# Designing a minibinder for the bacteriophage T5 Orf172 DNA-binding domain-containing protein

Target sequence: MNLYLYILVDPDKTSRCKVGITKNPDQRIKAYKTANPECYFSVVYIIPDRVHEKKVLSLLKEIFTVKSEYVHSSPKIVQNIIEGYLDDNEIDY

Starting binder sequence: QRLFEFDPRNPEARRRDQEAIREAIREKFGEVDPELARELVDLQDELAERSPELLFRVARLLEHSKGSRRWLRRIVEIFRMLLEELQ

The predicted pose of the binder on its target:
Amino acid sequence: MNLYLYILVDPDKTSRCKVGITKNPDQRIKAYKTANPECYFSVVYIIPDRVHEKKVLSLLKEIFTVKSEYVHSSPKIVQNIIEGYLDDNEIDY
Amino acid sequence: QRLFEFDPRNPEARRRDQEAIREAIREKFGEVDPELARELVDLQDELAERSPELLFRVARLLEHSKGSRRWLRRIVEIFRMLLEELQ
């Protein structure tokens, strides 16, 4: 069973996004769409360990305001930071 | 080890911190890709003019990134996007 790191986007509020983890992205997006049908995952990465989500959030917290895993920066900026982290840890995406 | 200690009350500390960021970019990326590293220095200078507080937070990426061409390209793209958003 795979572990997935995602960026959740509300297209009406693109100055922030949520970074999260799930074993089932199809189920997780349905739960989010119950509250907001327009939201979506802009990226989904397979990761080998939960520690990578913790380390990514720690890095993002040093740079941006992060509240309840919502990062106060655009999805594209957050994606670049995550992919730099993944590159450094030799995680393919 | 921190590259700089941002102090909003002291203009001389700001200038010193900006120069520390320029030096860090050159040390980390100057041999990897001198042309792109120079572009990042220029982008850093422009961001310092628009929002010094944002610069000093985002420059934390220099403390956490490896000195690789992939990271250099990503940091340049991040700075470009931030400057665009400030317009």
């Amino acid at each position: 069973m795979n572990l997935y790191l995602y960026i959740l986007v509300d297209p009406d509020k693109t100055s922030r996004c949520k970074v999260g983890i799930t074993k089932n992205p199809d189920q997780r997006i349905k739960a989010y769409k119950t509250a907001n049908p327009e939201c979506y995952f802009s990226v989904v990465y397979i990761i080998p360990d939960r520690v990578h989500e913790k380390k990514v959030l720690s890095l993002l917290k040093e740079i941006f305001t992060v509240k309840s895993e919502y990062v106060h920066s655009s999805p594209k900026i957050v994606q670049n930071i995550i992919e730099g982290y993944l590159d450094d840890n030799e995680i393919d995406y | 080890q921190r590259l700089f200690e941002f102090d909003p009350r002291n203009p001389e500390a700001r200038r010193r911190d900006q120069e520390a960021i320029r030096e860090a970019i050159r040390e980390k990326f100057g041999e990897v890709d001198p042309e792109l590293a120079r572009e990042l220095v220029d982008l850093q200078d422009e961001l310092a003019e628009r929002s010094p507080e944002l610069l000093f937070r985002v420059a934390r990426l220099l403390e956490h990134s490896k000195g690789s061409r992939r990271w250099l390209r990503r940091i340049v793209e991040i700075f470009r996007m931030l400057l665009e958003e400030l317009q």

All structures and binding effects described here are computed rather than measured.

## Binder helix 4 and its surroundings

Problem: Is the binder mutant arginine 74 to lysine worth synthesizing for tighter binding?

Solution: Probably not; predicted binding looks unchanged, so the starting design remains the parent sequence, the best so far. In helix 4, Arg74 forms salt bridges with target Glu83 and Asp87 and a hydrogen bond with target Tyr93. Lysine keeps only the Glu83 pairing but also rests against target Asn80, which apparently suffices.

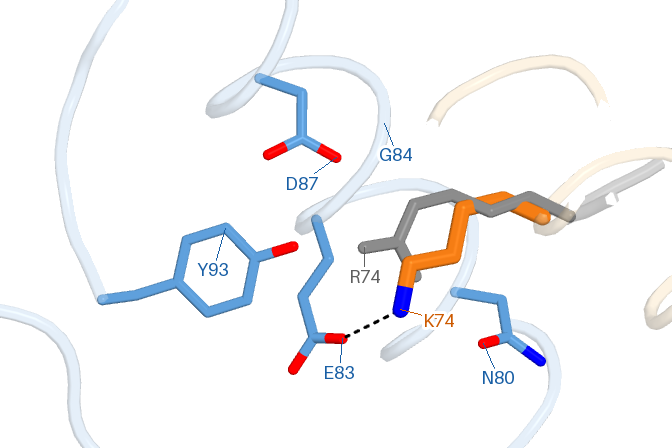
Arginine 74 to lysine near target Asn80, Glu83, Asp87 and Tyr93, with the old side chain gray, the new one orange and target residues blue. These views use one predicted model apiece and draw its polar contacts as dashes; the description keeps to bonds found in a majority of the models.

Problem: Should isoleucine 75 to phenylalanine be avoided?

Solution: No, it boosts predicted binding, and this mutant becomes the parent sequence. Neither side chain at this helix 4 position touches the target consistently, so contacts do not explain the gain. The larger ring might steady the binder's own fold.

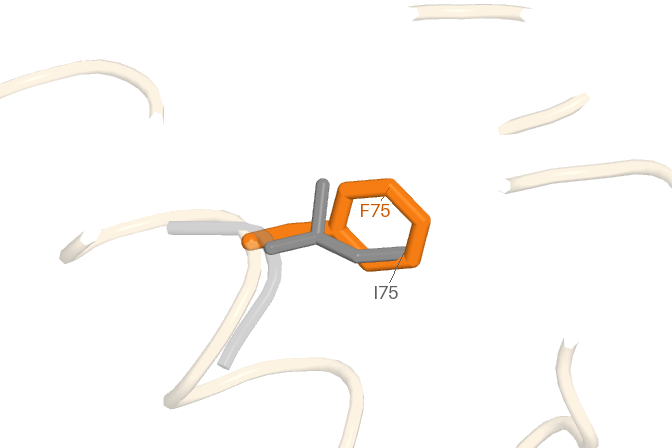
Isoleucine 75 to phenylalanine, with no target residue close enough to draw.

Problem: Is combining valine 58 to serine, arginine 74 to lysine and methionine 81 to glutamine bad news for binding?

Solution: Yes, predicted binding falls sharply, and the parent sequence stays. In helix 3, serine loses the hydrophobic contact of Val58 with target Ile63. In helix 4, Lys74 again keeps the salt bridge to target Glu83, while Gln81 stays against target Lys76 and Ile77 and adds a hydrogen bond to Asn80. Lys74 is tolerated alone, which casts suspicion on the others without isolating either.

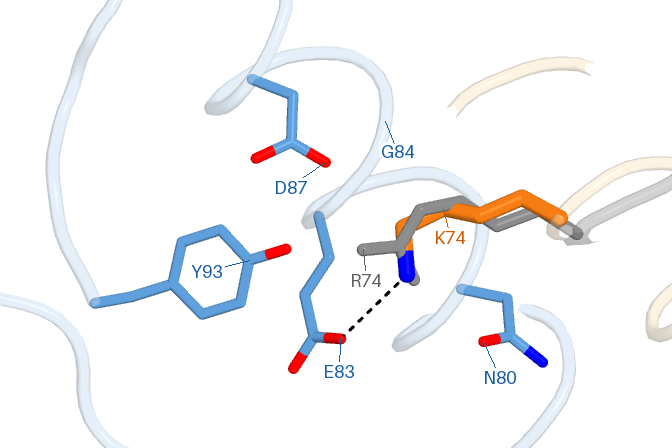
Arginine 74 to lysine near target Asn80, Glu83, Asp87 and Tyr93.

Problem: How does tryptophan 71 to phenylalanine stack up against the parent sequence?

Solution: Far behind it in predicted binding, so it is dropped. Both rings, on helix 4, lie against target Gly84 and Asp88, but phenylalanine lacks the ring NH that donates a hydrogen bond to Asp88. That loss may matter in this background, even though binder Ser68 gains a bond to the same aspartate.

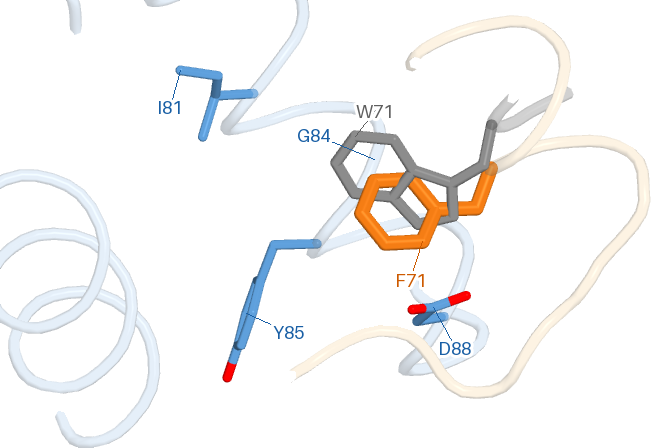
Tryptophan 71 to phenylalanine near target Gly84, Tyr85 and Asp88.

Problem: Are arginine 70 to glycine, tryptophan 71 to phenylalanine and arginine 74 to lysine together favourable for binding?

Solution: Yes, the prediction is favourable, and all three enter the parent sequence. Gly70 gives up a salt bridge to target Asp87, Phe71 still covers target Gly84 and Asp88, and Lys74 pairs with target Glu83.

The preceding binder loop also shifts its contacts: Ser65 and the Ser68 backbone gain hydrogen bonds to target Asp88, while Lys66 trades its bond to that residue's backbone for one to target Asn89. Glycine may let the loop settle differently, compensating for the missing tryptophan, but no substitution can be credited separately. A change that is harmful alone can belong to a helpful combination.

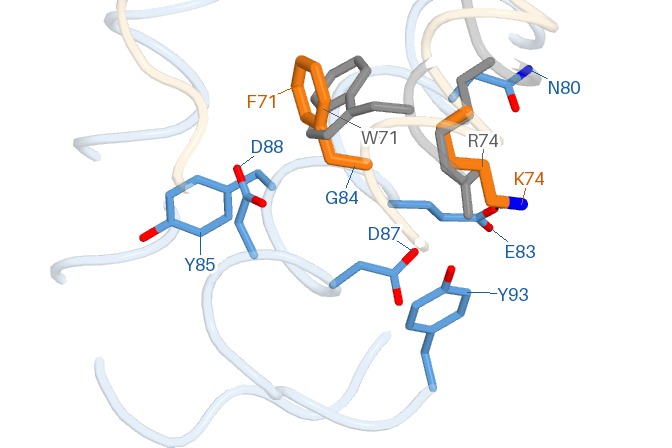
Arginine 74 to lysine and tryptophan 71 to phenylalanine near target Glu83, Gly84, Asp87 and Asp88.

## The hydrophobic patch around target Ile63, Ile77 and Ile81

Problem: Is methionine 81 to glutamine worth synthesizing for tighter binding?

Solution: Probably not; computed binding is about the same, and the parent sequence stands. Glutamine, also long and unbranched, keeps methionine's contacts with target Lys76 and Ile77 and hydrogen-bonds to target Asn80. Binder Glu85 gains a bond to target Ser74. This tolerance points toward Ser58 in the earlier large loss, although the backgrounds differ.

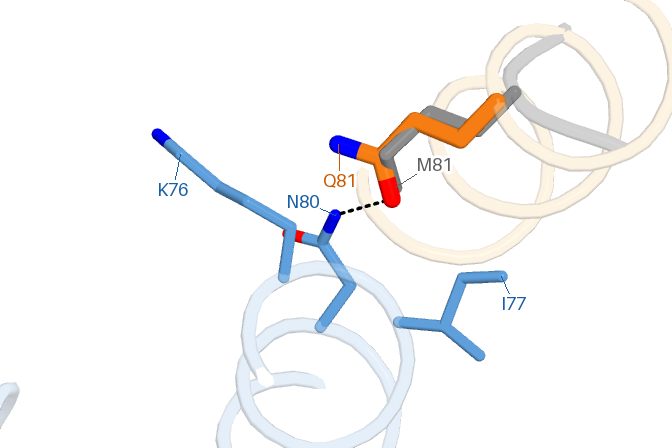
Methionine 81 to glutamine near target Lys76, Ile77 and Asn80.

Problem: Should arginine 57 to lysine be avoided?

Solution: Not necessarily; it is predicted to be neutral, and the parent sequence is kept. Arg57 in helix 3 leans on target Ile63, whereas lysine only grazes it, suggesting that this contact contributes little.

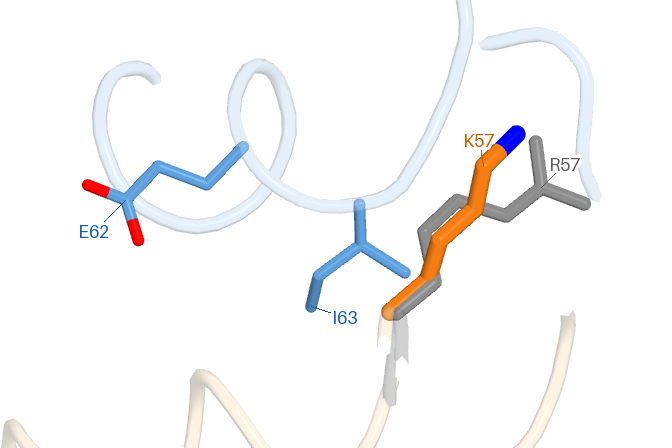
Arginine 57 to lysine near target Glu62 and Ile63.

Problem: Is isoleucine 78 to valine bad news for binding?

Solution: No, the prediction is neither good nor bad, so Ile78 stays. From helix 4, isoleucine reaches target Asn80 and Ile81. Valine, one carbon smaller, reaches only Asn80, which binder Met81 stops touching. A small loss of hydrophobic bulk seems affordable here.

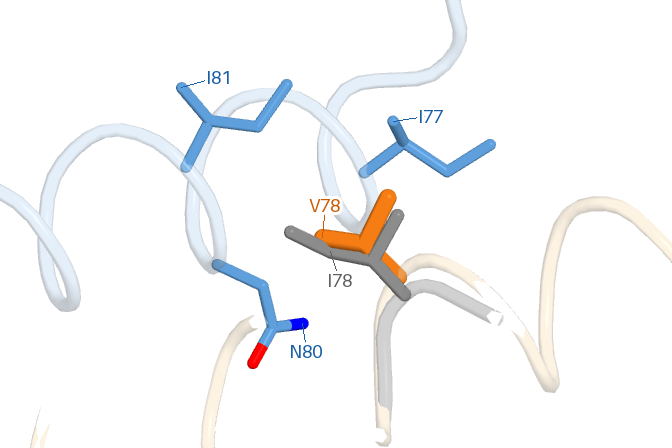
Isoleucine 78 to valine near target Ile77, Asn80 and Ile81.

Problem: How does a mutant with leucine 61 to valine, histidine 64 to lysine and glutamate 85 to glutamine compare with the parent sequence?

Solution: Roughly level in predicted binding, and it is not adopted. In helix 3, Val61 keeps target Leu59 and Ile63 but loses Ile81, which binder Phe75 now touches. Lys64 replaces histidine's contact with target Leu59 and hydrogen bond to Glu62 with a salt bridge to Glu62. Binder Arg60 also pairs with that glutamate as binder Arg2 lets go. Position 85 remains marginal. Gains and losses plausibly cancel.

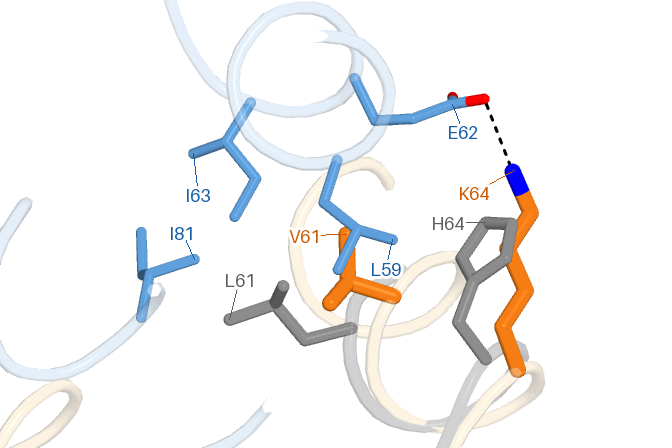
Leucine 61 to valine and histidine 64 to lysine near target Leu59, Glu62, Ile63 and Ile81.

## The contact face of helix 4

Problem: Are phenylalanine 71 to leucine, lysine 74 to tyrosine and methionine 81 to isoleucine together favourable for binding?

Solution: No, they are predicted to be strongly unfavourable, and the parent sequence stays. The mutant cannot be placed reliably on the target, so its contacts are unknown. It removes the ring over target Gly84, the charge beside target Glu83 and the flexible chain against target Ile77. Any or all could be responsible.

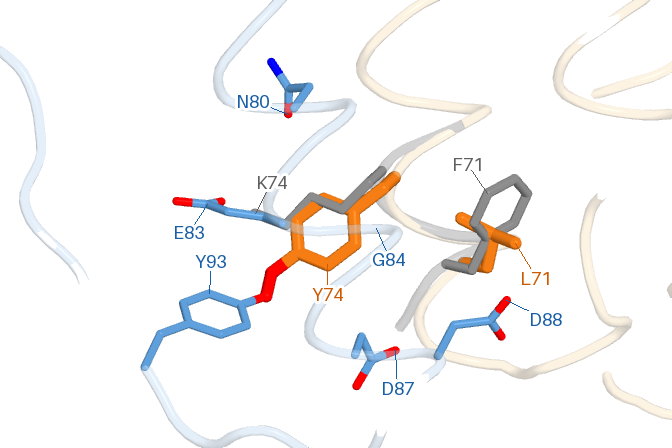
Lysine 74 to tyrosine and phenylalanine 71 to leucine near target Glu83, Gly84 and Asp88.

## Helix 1 and the interface edges

Problem: Is isoleucine 21 to alanine worth synthesizing for tighter binding?

Solution: No, it is expected to bind worse and is discarded. Neither residue at this helix 1 position makes lasting contact with the target, though binder Arg2 loses its salt bridge to target Glu62. That bridge also disappears in the preceding neutral triple mutant, so weakened packing within the binder may be the better explanation.

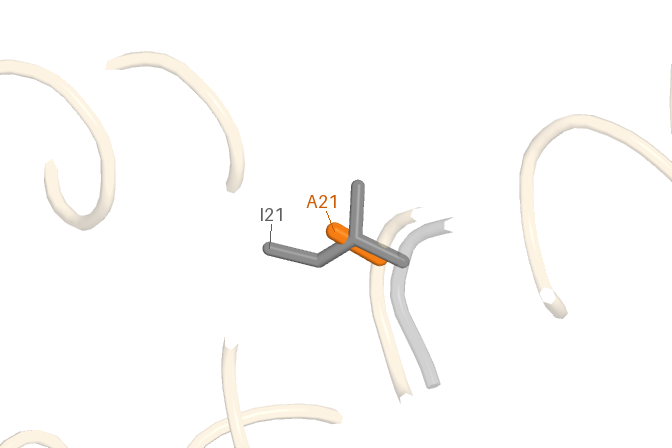
Isoleucine 21 to alanine, with no target residue close enough to draw.

Problem: Should glutamate 85 to glutamine, on its own, be avoided?

Solution: Not necessarily; it is neutral in the prediction, leaving the parent sequence unchanged. Near the end of helix 4, both side chains merely brush target Ser74 and Ile77, so the charge appears dispensable.

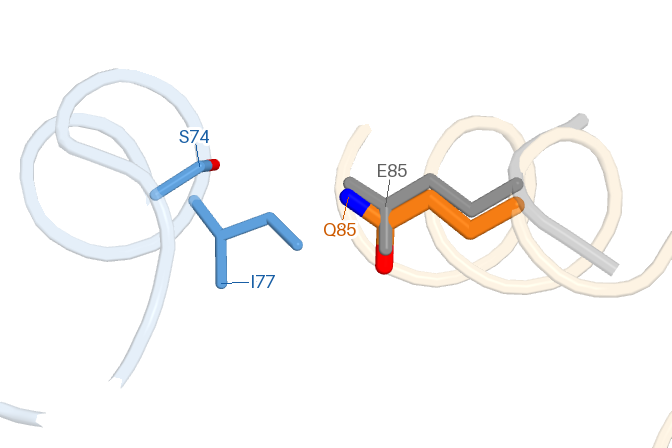
Glutamate 85 to glutamine near target Ser74 and Ile77.

Problem: Is lysine 66 to arginine bad news for binding?

Solution: No, predicted binding hardly moves, and Lys66 is retained. Arginine keeps this loop residue's packing and backbone hydrogen bond with target Asp88, but loses the bond to target Asn89. Binder Arg2 again releases target Glu62. Neither lost interaction looks essential.

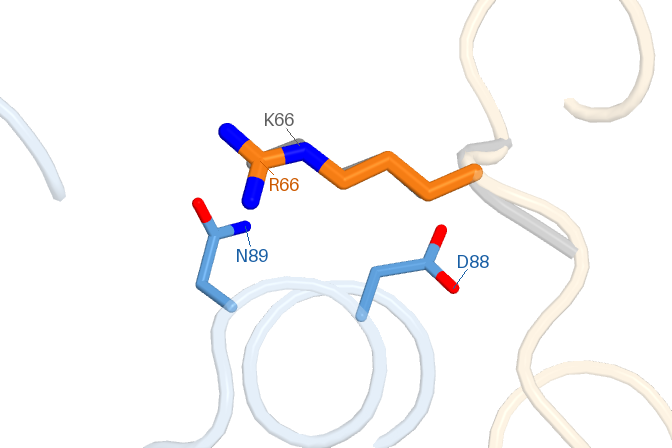
Lysine 66 to arginine near target Asp88 and Asn89.

Problem: How does glutamate 85 to aspartate stack up against the parent sequence?

Solution: About level in computed binding, so the parent sequence holds. The shorter acid loses even the faint contact with target Ser74 and Ile77, consistent with this position contributing little.

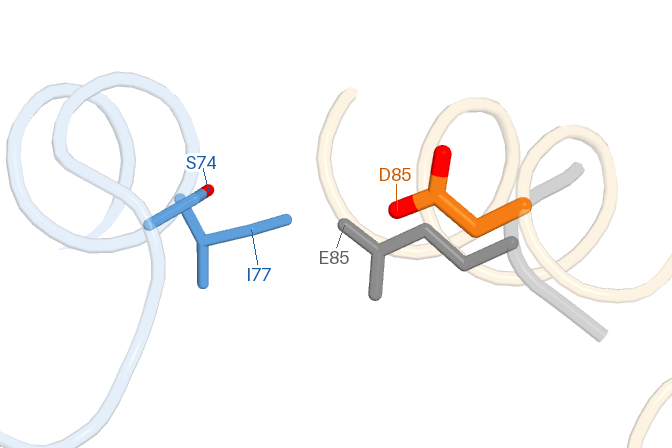
Glutamate 85 to aspartate near target Ser74 and Ile77.

## Contacts along both target helices

Problem: Are arginine 2 to asparagine, histidine 64 to leucine and isoleucine 78 to tryptophan together favourable for binding?

Solution: No, predicted binding is far worse, and none is kept. Asn2, in the N-terminal loop, loses the salt bridge to target Glu62, and Leu64 touches that glutamate without hydrogen bonding, although binder Arg60 gains a bridge to it. Trp78 contacts target Ile77 instead of Asn80 and Ile81. The bulky ring may fit poorly, but its effect is not isolated.

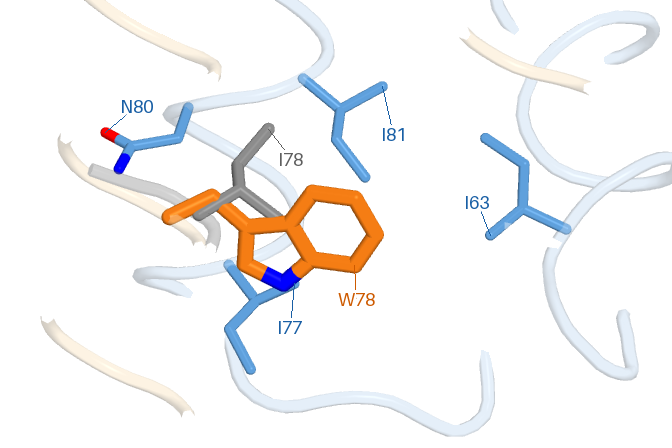
Isoleucine 78 to tryptophan near target Ile63, Ile77, Asn80 and Ile81.

Problem: Is a mutant with phenylalanine 71 to valine, glutamate 77 to tyrosine and glutamate 85 to aspartate worth synthesizing for tighter binding?

Solution: No, it is predicted to bind much worse, so the parent sequence stays. Val71 touches target Gly84 but no longer Asp88, and binder Ser65, Lys66 and Ser68 lose hydrogen bonds to target Asp88 and Asn89. In helix 4, Tyr77 keeps target Asn80 and adds Lys76. Asp85 is neutral alone, so the missing ring is a plausible cause, though Tyr77 cannot be excluded.

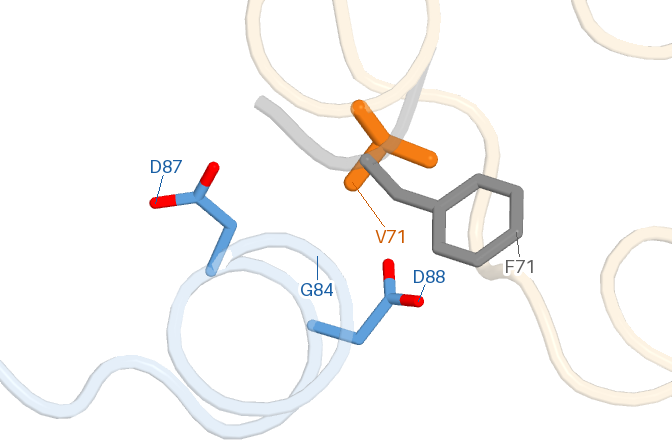
Phenylalanine 71 to valine near target Gly84, Asp87 and Asp88.

## What the predictions favor

The best design carries isoleucine 75 to phenylalanine, arginine 70 to glycine, tryptophan 71 to phenylalanine and arginine 74 to lysine. It has a confidently modelled interface and far better predicted binding than the start.

Final binder sequence: QRLFEFDPRNPEARRRDQEAIREAIREKFGEVDPELARELVDLQDELAERSPELLFRVARLLEHSKGSRGFLRKFVEIFRMLLEELQ

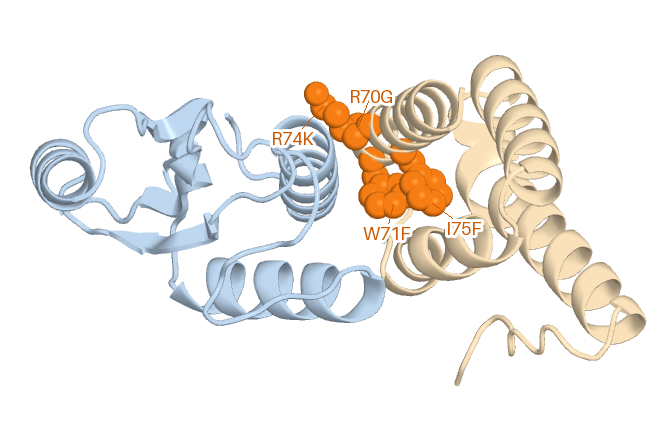
The final complex, with the target pale blue, the binder pale orange and side chains differing from the start as orange spheres.

The predictions favor an aromatic ring at binder position 71 over target Gly84 and Asp88, with hydrogen bonds to Asp88 from the loop spanning binder positions 65 to 68. Phenylalanine succeeds there in company with Gly70 and Lys74. Binder position 74 suits a positive charge facing target Glu83, and position 64 a hydrogen-bond donor or positive charge facing target Glu62.

Modest aliphatic side chains at binder positions 61 and 78, Leu82 and a long, unbranched residue at 81 cover the target patch of Leu59, Ile63, Ile77 and Ile81. Binder Phe75 and Ile21 are favored despite lacking steady target contacts, while positions 57, 66 and 85 accept conservative substitutions.

The predictions argue against shrinking binder Ile21 or introducing Phe71 alone. Nonaromatic residues at 71, serine at 58, tyrosine at 74 and tryptophan at 78 also warrant caution, although their large predicted losses come only in combination with other substitutions.